The target was the bacterial thiamine biosynthesis protein ThiS.

Target sequence: MKIAVNGEEVILKQAVNVERLLELQKVEMANYVTVQINDEIVDREDFENTLLKEGDSVEFLYFMGGGAA

Starting minibinder sequence: SRKWYVVRPDGKVPEAEGGEPPSPSDLRETLEDLKASKPYMEDPDEYEFHLTLLAKTLENLIKEAKEDPYGSPKDIKEYKEVLKDVRKELKKLQ

Predicted structure:
Amino acid sequence: MKIAVNGEEVILKQAVNVERLLELQKVEMANYVTVQINDEIVDREDFENTLLKEGDSVEFLYFMGGGAA
Amino acid sequence: SRKWYVVRPDGKVPEAEGGEPPSPSDLRETLEDLKASKPYMEDPDEYEFHLTLLAKTLENLIKEAKEDPYGSPKDIKEYKEVLKDVRKELKKLQ
């Protein structure tokens, strides 16, 4: 099956949940990552129960604060 | 006011927010704020996470500035100075 991760094509040999995708993509600092599928945030408690589908668009993001004036 | 940046796992700051990339002084301030906030962080891994993210962001910004024909050598030098200090903080945690 084929999905997009941060705008790049990823081919999966089998259906995976979000937790497994984080492992396969070797996402660092996974405890702090925000995951969106098709522009909808996936809560961390749902990672194991959310399967990716053909054509899903996945974004992995972190939020970094800027300096104060 | 403070700015927030969305950062990808490889340290890229996406252009989609319509913002300019963080300046060296912005990132210096981020580092100083992190150091000041450390005593109030409840999760022991939180400081290391923020430092690691900042280091990756600095590394990407340096790479992009070196590839930009209009890139400022002064900015590259200043990014590198902040990165050096971030790495020093990370070393203290090991």
């Amino acid at each position: 099956m084929k999905i997009a991760v941060n705008g790049e094509e990823v081919i999966l040999k089998q259906a995976v949940n979000v937790e497994r995708l984080l492992e396969l993509q070797k996402v660092e600092m996974a405890n702090y990552v925000t995951v969106q599928i098709n522009d909808e945030i996936v809560d961390r408690e749902d990672f194991e129960n959310t399967l990716l589908k053909e054509g899903d668009s996945v974004e992995f993001l972190y939020f970094m604060g800027g300096g104060a004036a | 006011s403070r700015k927030w940046y969305v950062v990808r796992p490889d340290g890229k700051v996406p252009e989609a927010e319509g913002g300019e990339p963080p300046s060296p002084s912005d990132l210096r301030e981020t580092l100083e704020d992190l150091k000041a906030s450390k005593p109030y962080m409840e999760d022991p891994d939180e400081y290391e996470f923020h430092l690691t993210l900042l280091a990756k962001t600095l590394e990407n910004l340096i790479k992009e500035a070196k590839e930009d024909p209009y890139g400022s050598p002064k900015d590259i030098k200043e990014y590198k100075e902040v990165l050096k200090d971030v790495r020093k903080e990370l070393k203290k945690l090991q």

All structures and binding effects described here were predicted by computation, and none was measured at the bench.

Arg8His + Leu54Thr likely left complex formation about unchanged. In the starting binder, Arg8 on the first strand lay against target Asn6 and formed a salt bridge with target Glu59, while Leu54 on the second helix touched target Met64. The variant could not be placed reliably on the target, so there was no telling what the shorter histidine or the polar threonine did instead.

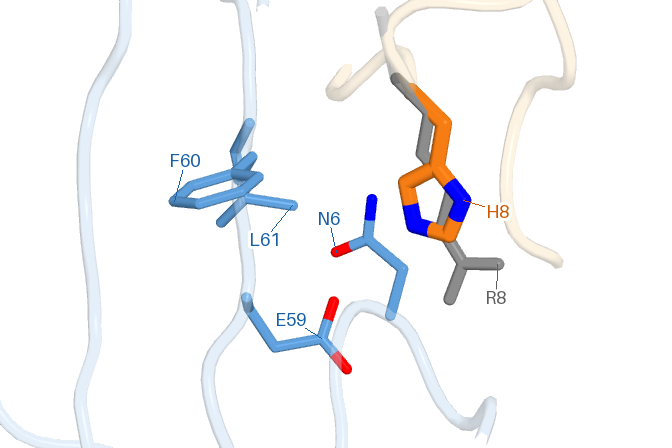
Arg8His near target Asn6, Glu59, Phe60 and Leu61, with the old side chain in gray, the new one in orange and target residues in blue. These views use one predicted model apiece and draw its polar contacts as dashes; the description keeps to bonds found in a majority of the models.

Thr30Gln came back essentially flat in predicted affinity. Thr30, on the binder's first helix, hydrogen-bonded to the backbone of target Gly65, and glutamine made the same bond. The target's glycine-rich tail apparently accommodated either length of polar side chain.

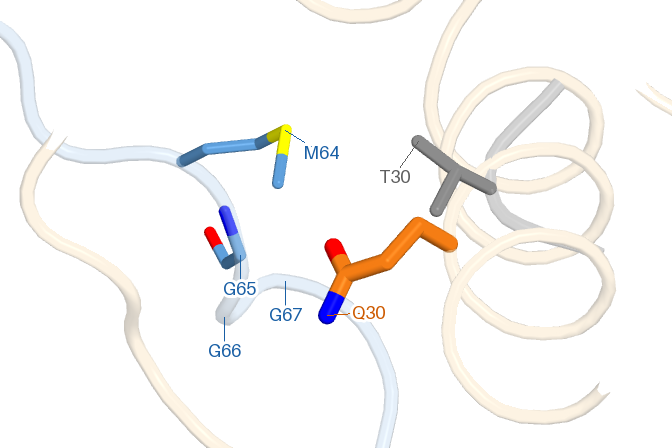
Thr30Gln beside the target segment from Met64 to Gly67.

The modelled grip of the Tyr5Phe variant neither tightened nor loosened appreciably. Both residues paired with target Met64 through the backbone and rested against it, and neither interaction called for a hydroxyl. Nearby, binder Trp4 and Val6 picked up contacts, while the second helix gave some up, including the salt bridge from Lys56 to target Glu28.

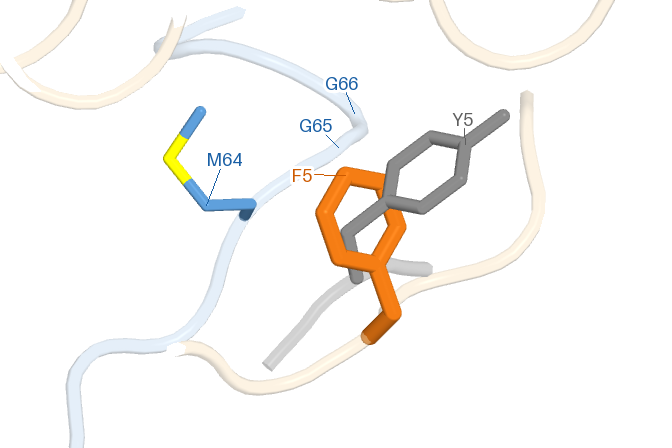
Tyr5Phe with target Met64, Gly65 and Gly66.

The computed effect of Asp26Phe + Leu53Pro was unfavorable for binding. Binder Asp26, on the first helix, had no consistent contact with the target, whereas Leu53, on the second, sat against target Tyr62 and Met64. No dependable model of the complex emerged. Proline lacks the amide hydrogen that a helix relies on, making it the natural suspect, although the pair did not separate its effect from that of the phenylalanine.

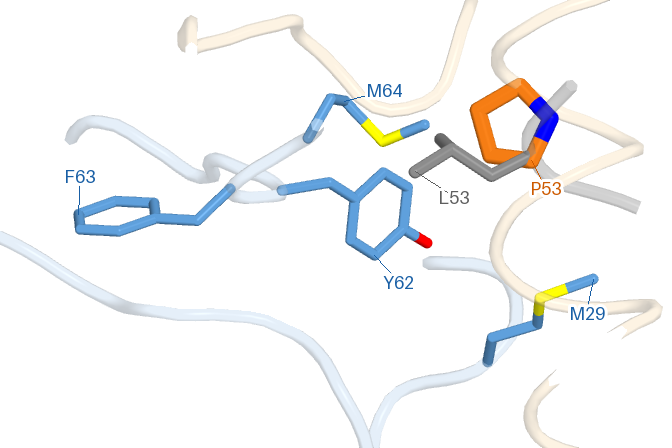
Leu53Pro facing target Met29, Tyr62, Phe63 and Met64.

With Tyr5Gly + Phe49Tyr, the interface was likely worse than that of the parent sequence. Binder Tyr5 had lain along target Met64, and Phe49 on the second helix had nestled among target Met29, Tyr32 and Tyr62. The variant's position on the target was uncertain. Glycine could have cost packing and loosened the strand, or the added hydroxyl could have fitted poorly, or both.

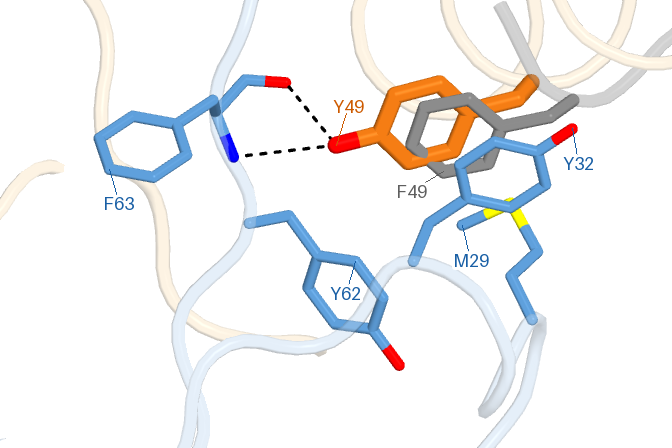
Phe49Tyr among target Met29, Tyr32, Tyr62 and Phe63.

Against the parent sequence, Thr30Leu roughly tied on predicted affinity. Leucine gave up the hydrogen bond to the backbone of target Gly65 and instead leaned on that residue and Met64, while binder Arg2 came into contact with target Gly67. Nonpolar contact may have offset the lost bond, but together with the glutamine result this suggested an undemanding position.

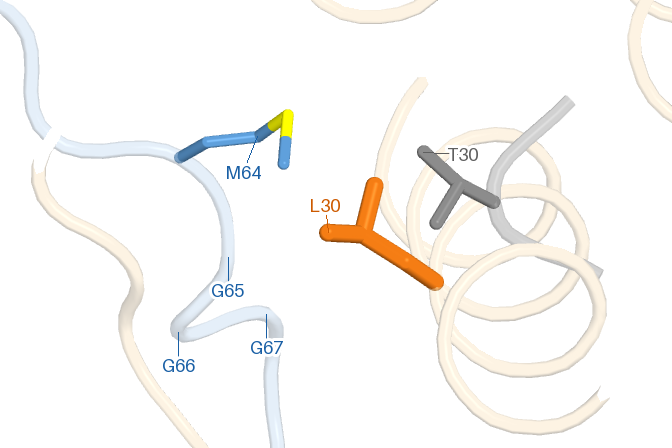
Thr30Leu alongside target Met64, Gly65, Gly66 and Gly67.

Val6Leu likely favored complex formation, and the variant became the parent sequence. From the first strand, leucine met target Leu61 and Phe63 just as valine had, and its extra reach plausibly filled that hydrophobic patch better. Binder Trp4, Tyr5 and Pro14 gained contacts with target Gly66, Gly65 and Leu61, respectively, although binder Pro9, Phe49 and Thr52 lost some packing.

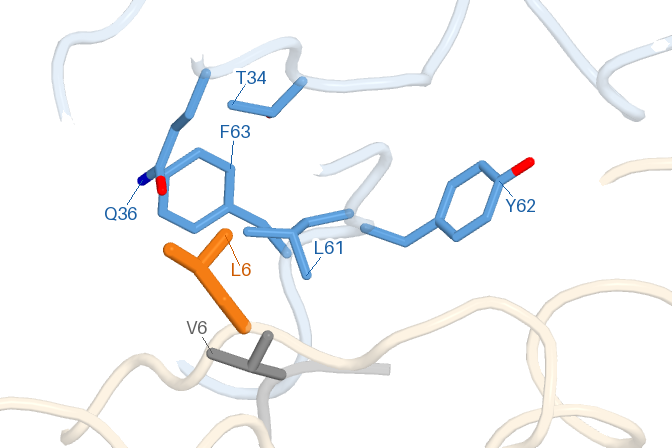
Val6Leu with target Thr34, Gln36, Leu61, Tyr62 and Phe63.

Leu6Ile sent predicted affinity down, so leucine stayed. Isoleucine still touched target Leu61 and Phe63, but binder Pro14 came away from Leu61, and binder Thr30 and Asp33 lost packing against the target's tail. Since the two side chains are isomers, shape was the probable cause: isoleucine, like valine, branches right next to the backbone, whereas leucine carries its bulk farther out.

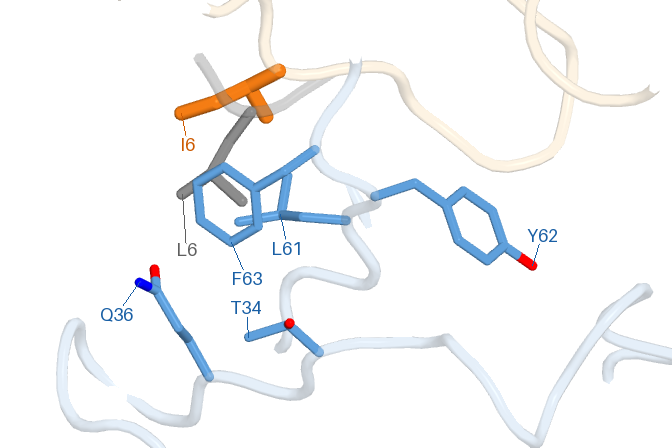
Leu6Ile opposite target Leu61 and Phe63, with Thr34 and Gln36 nearby.

Leu54Val held the target with about the same modelled grip as the parent sequence. The smaller side chain still reached target Met64 from the second helix. Binder Thr57 gained contact with that methionine and Leu6 with target Thr34, while binder Tyr5 lost packing against target Met64 and Gly65. These shifts seemed to cancel, and Leu54 was retained.

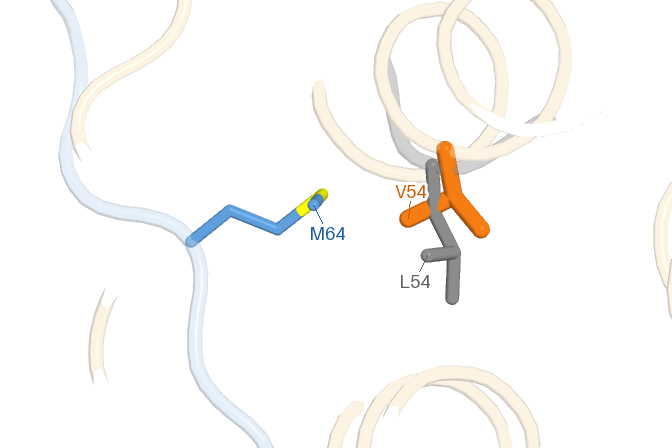
Leu54Val next to target Met64.

His50Arg had a favorable predicted effect on binding and was carried forward. Histidine, on the second helix, had only grazed target Met64, but arginine hydrogen-bonded to the backbone of target Phe63. A long, flexible side chain ending in hydrogen-bond donors is well suited to finding a backbone carbonyl, and this link presumably outweighed the lost contact between binder Leu54 and target Met64.

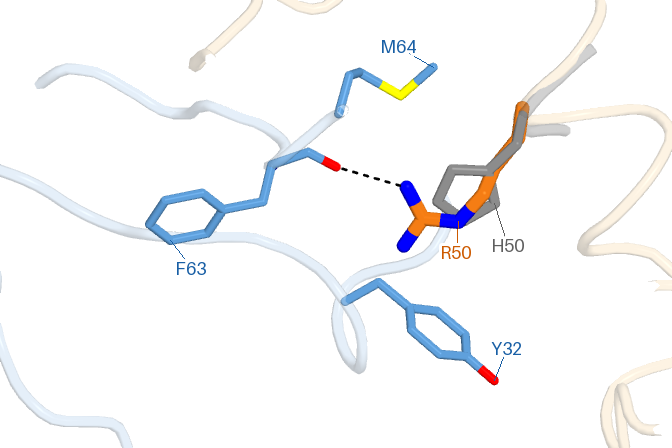
His50Arg with target Tyr32, Phe63 and Met64.

The interface of Lys3Ala was likely on a par with that of the parent sequence, which stayed as it was. This loop residue bonded to target Gly66 from main chain to main chain, and alanine did so too. Binder Trp4 lost contact with target Met64 and Gly65 at no evident cost, and the lysine side chain appeared to contribute little.

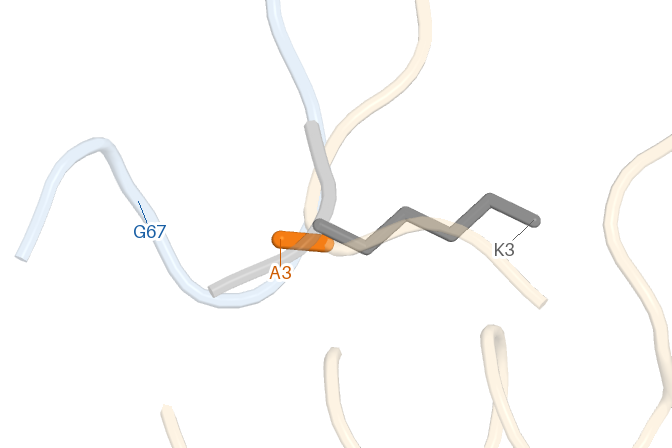
Lys3Ala near target Gly67.

Tyr5Phe + Arg50Gln lost to the parent sequence on predicted affinity. Phe5 kept its backbone pairing and packing with target Met64 but no longer touched Gly65. Gln50 merely brushed target Phe63 and Met64, without arginine's hydrogen bond, and binder Leu54 regained its Met64 contact. Because Tyr5Phe alone had been neutral in the starting design, the shorter reach of glutamine was the likelier cause, though this variant did not isolate it.

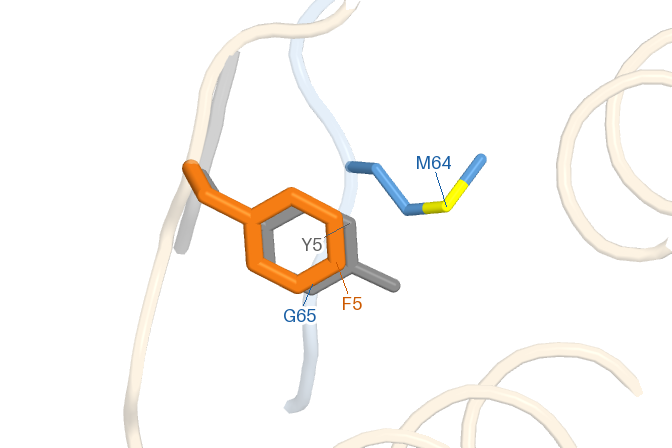
Tyr5Phe beside target Met64 and Gly65.

Tyr5Trp + Glu46Met likely disfavored complex formation. Tryptophan preserved the interactions with target Met64 but not the contact with Gly65, and binder Trp4 left Met64 as Leu54 returned to it. On the second helix, Glu46 had both touched and hydrogen-bonded to target Tyr32, whereas methionine offered only packing, against target Met29 and Tyr32. Either the missing polar bond or the bulkier ring could have been responsible.

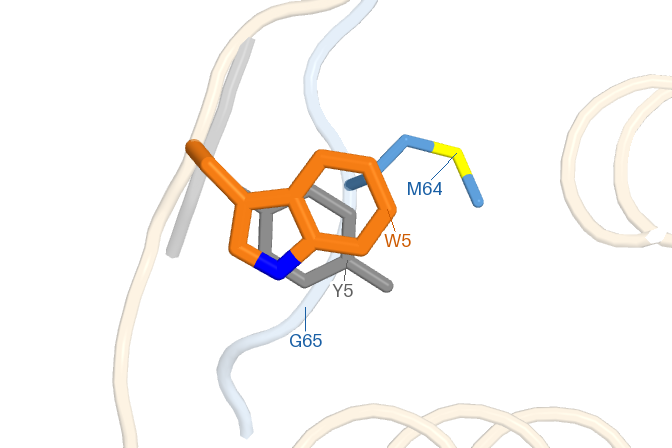
Tyr5Trp beside target Met64 and Gly65.

Arg2Gly + Pro14Val sent predicted affinity sharply up, and both replacements entered the parent sequence. In the binder's N-terminal loop, Arg2 had rested on target Gly67, while glycine only skimmed Gly66. On the second strand, Val14 contacted target Leu61 as proline had. Binder Leu54 regained target Met64, and binder Trp4 and Thr30 shed packing against the tail.

These contacts did not explain so large a gain. Valine suits a strand much better than proline and restores a backbone amide hydrogen, and glycine may have let the loop relax, but neither replacement was tried alone.

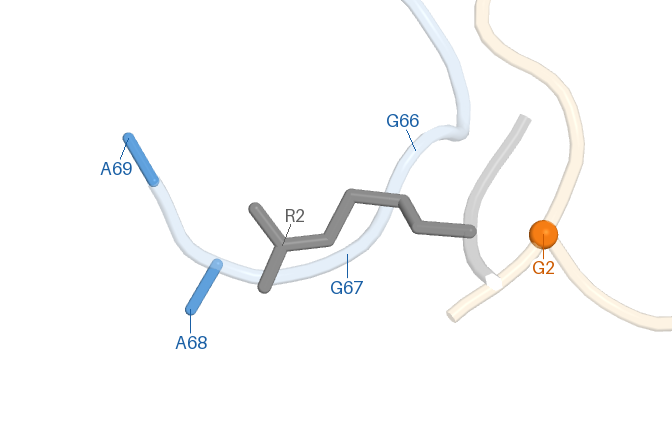
Arg2Gly near the target's tail, from Gly66 to Ala69.

With Leu53Phe, the modelled grip on the target loosened. The ring met the same target residues as leucine, Tyr62 and Met64, but binder Arg50 lost its bond to the backbone of target Phe63. Binder Asp43 traded packing for a hydrogen bond at target Tyr32, and binder Tyr5 gained contact with target Gly65. The larger side chain may have shifted the second helix enough to pull the arginine out of position.

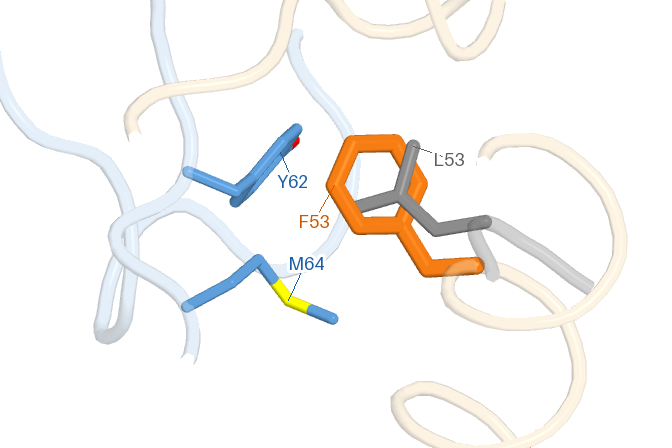
Leu53Phe against target Tyr62 and Met64.

Leu6Trp was computed to be unfavorable for binding. Tryptophan kept the contacts with target Leu61 and Phe63 and spread onto Thr34 and Tyr62 as well, so touching more of the target was not enough. With valine, isoleucine and tryptophan all falling behind leucine, the site appeared to select for a particular shape, which a broad, rigid indole probably matched poorly.

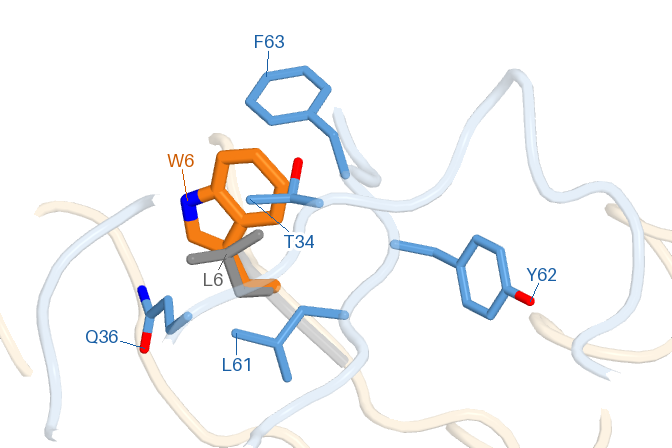
Leu6Trp among target Thr34, Gln36, Leu61, Tyr62 and Phe63.

Arg8Leu gave an interface likely poorer than that of the parent sequence. Arginine had lain against target Asn6, hydrogen-bonded to its backbone and formed the salt bridge with target Glu59. Leucine touched target Asn6 and Leu61 but could make neither polar interaction, which probably accounted for the decline. The earlier tie with histidine hinted that another polar residue might serve, although that variant carried a second replacement and had no reliable structure.

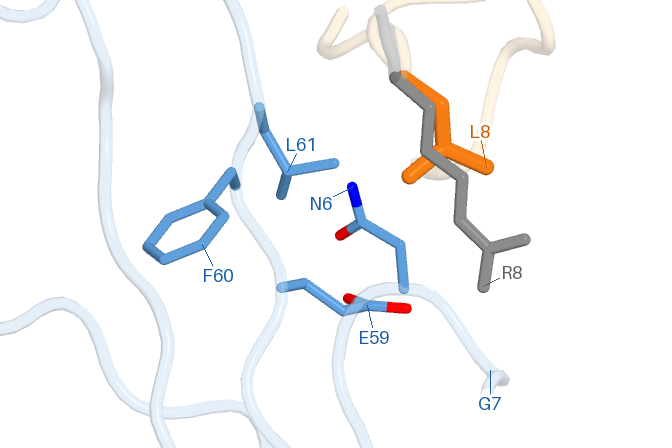
Arg8Leu with target Asn6, Gly7, Glu59, Phe60 and Leu61.

Tyr5Phe, tried alone on the current parent sequence, about tied with it on predicted affinity. Phenylalanine again kept the backbone bond and packing with target Met64, although binder Val7 and Leu54 lost contact with that residue. As in the starting design, the hydroxyl seemed dispensable, and the replacement was not carried forward.

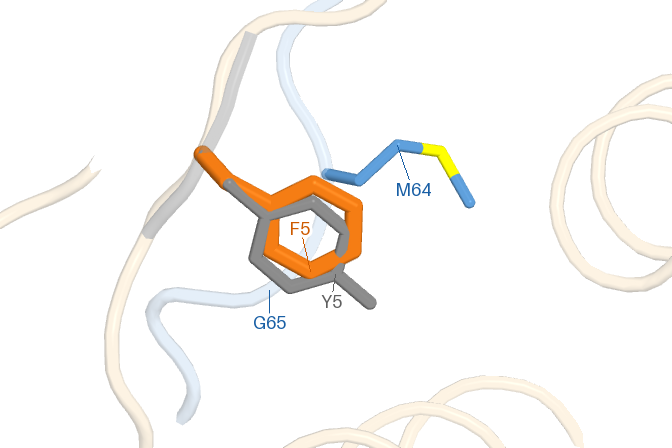
Tyr5Phe alongside target Met64 and Gly65.

The best design of the series carried Arg2Gly + Val6Leu + Pro14Val + His50Arg. It ranked far above the start in predicted binding, and its interface was modelled with confidence.

Final sequence: SGKWYLVRPDGKVVEAEGGEPPSPSDLRETLEDLKASKPYMEDPDEYEFRLTLLAKTLENLIKEAKEDPYGSPKDIKEYKEVLKDVRKELKKLQ

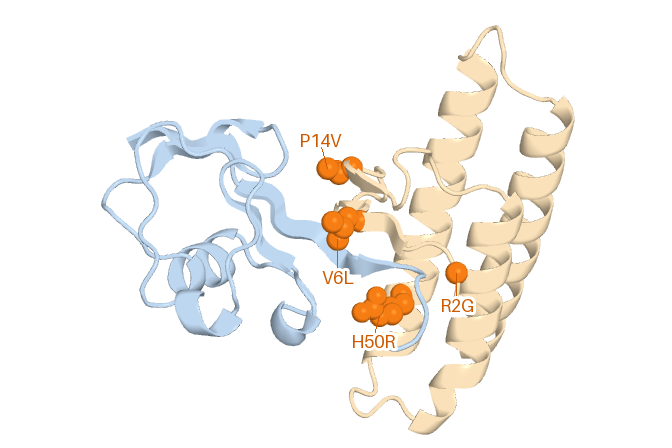
The whole final complex, with the target in pale blue, the binder in pale orange and the side chains that differ from the start as orange spheres.

Overall, the predictions favored a binder that laid a strand along the C-terminal stretch of ThiS, with the backbones of binder Lys3, Tyr5 and Val7 bonded to target Gly66, Met64 and Tyr62. Position 3 accepted alanine, and position 5 did about equally well with tyrosine or phenylalanine. The hydrophobic patch at target Leu61 and Phe63 was more selective, preferring leucine at binder position 6, flanked by Trp4 and Val14. Valine at 14 and glycine at 2 were strongly favored as a pair.

On the binder's second helix, Phe49, Leu53 and Leu54 covered the surface formed by target Met29, Tyr62 and Met64, with valine tolerated at 54. Around this packing, the best model placed long polar side chains: Arg50 reaching the backbone of target Phe63, Glu46 bonding to target Tyr32 and, from the strand, Arg8 engaging target Asn6 and Glu59. Binder position 30 mattered little among the residues tried.

The predictions argued against a beta-branched residue or tryptophan at binder position 6, leucine at 8 and phenylalanine at 53. More tentatively, because they appeared only in paired replacements, glycine or tryptophan at 5, phenylalanine at 26, methionine at 46, tyrosine at 49, glutamine at 50 and proline at 53 were also best avoided.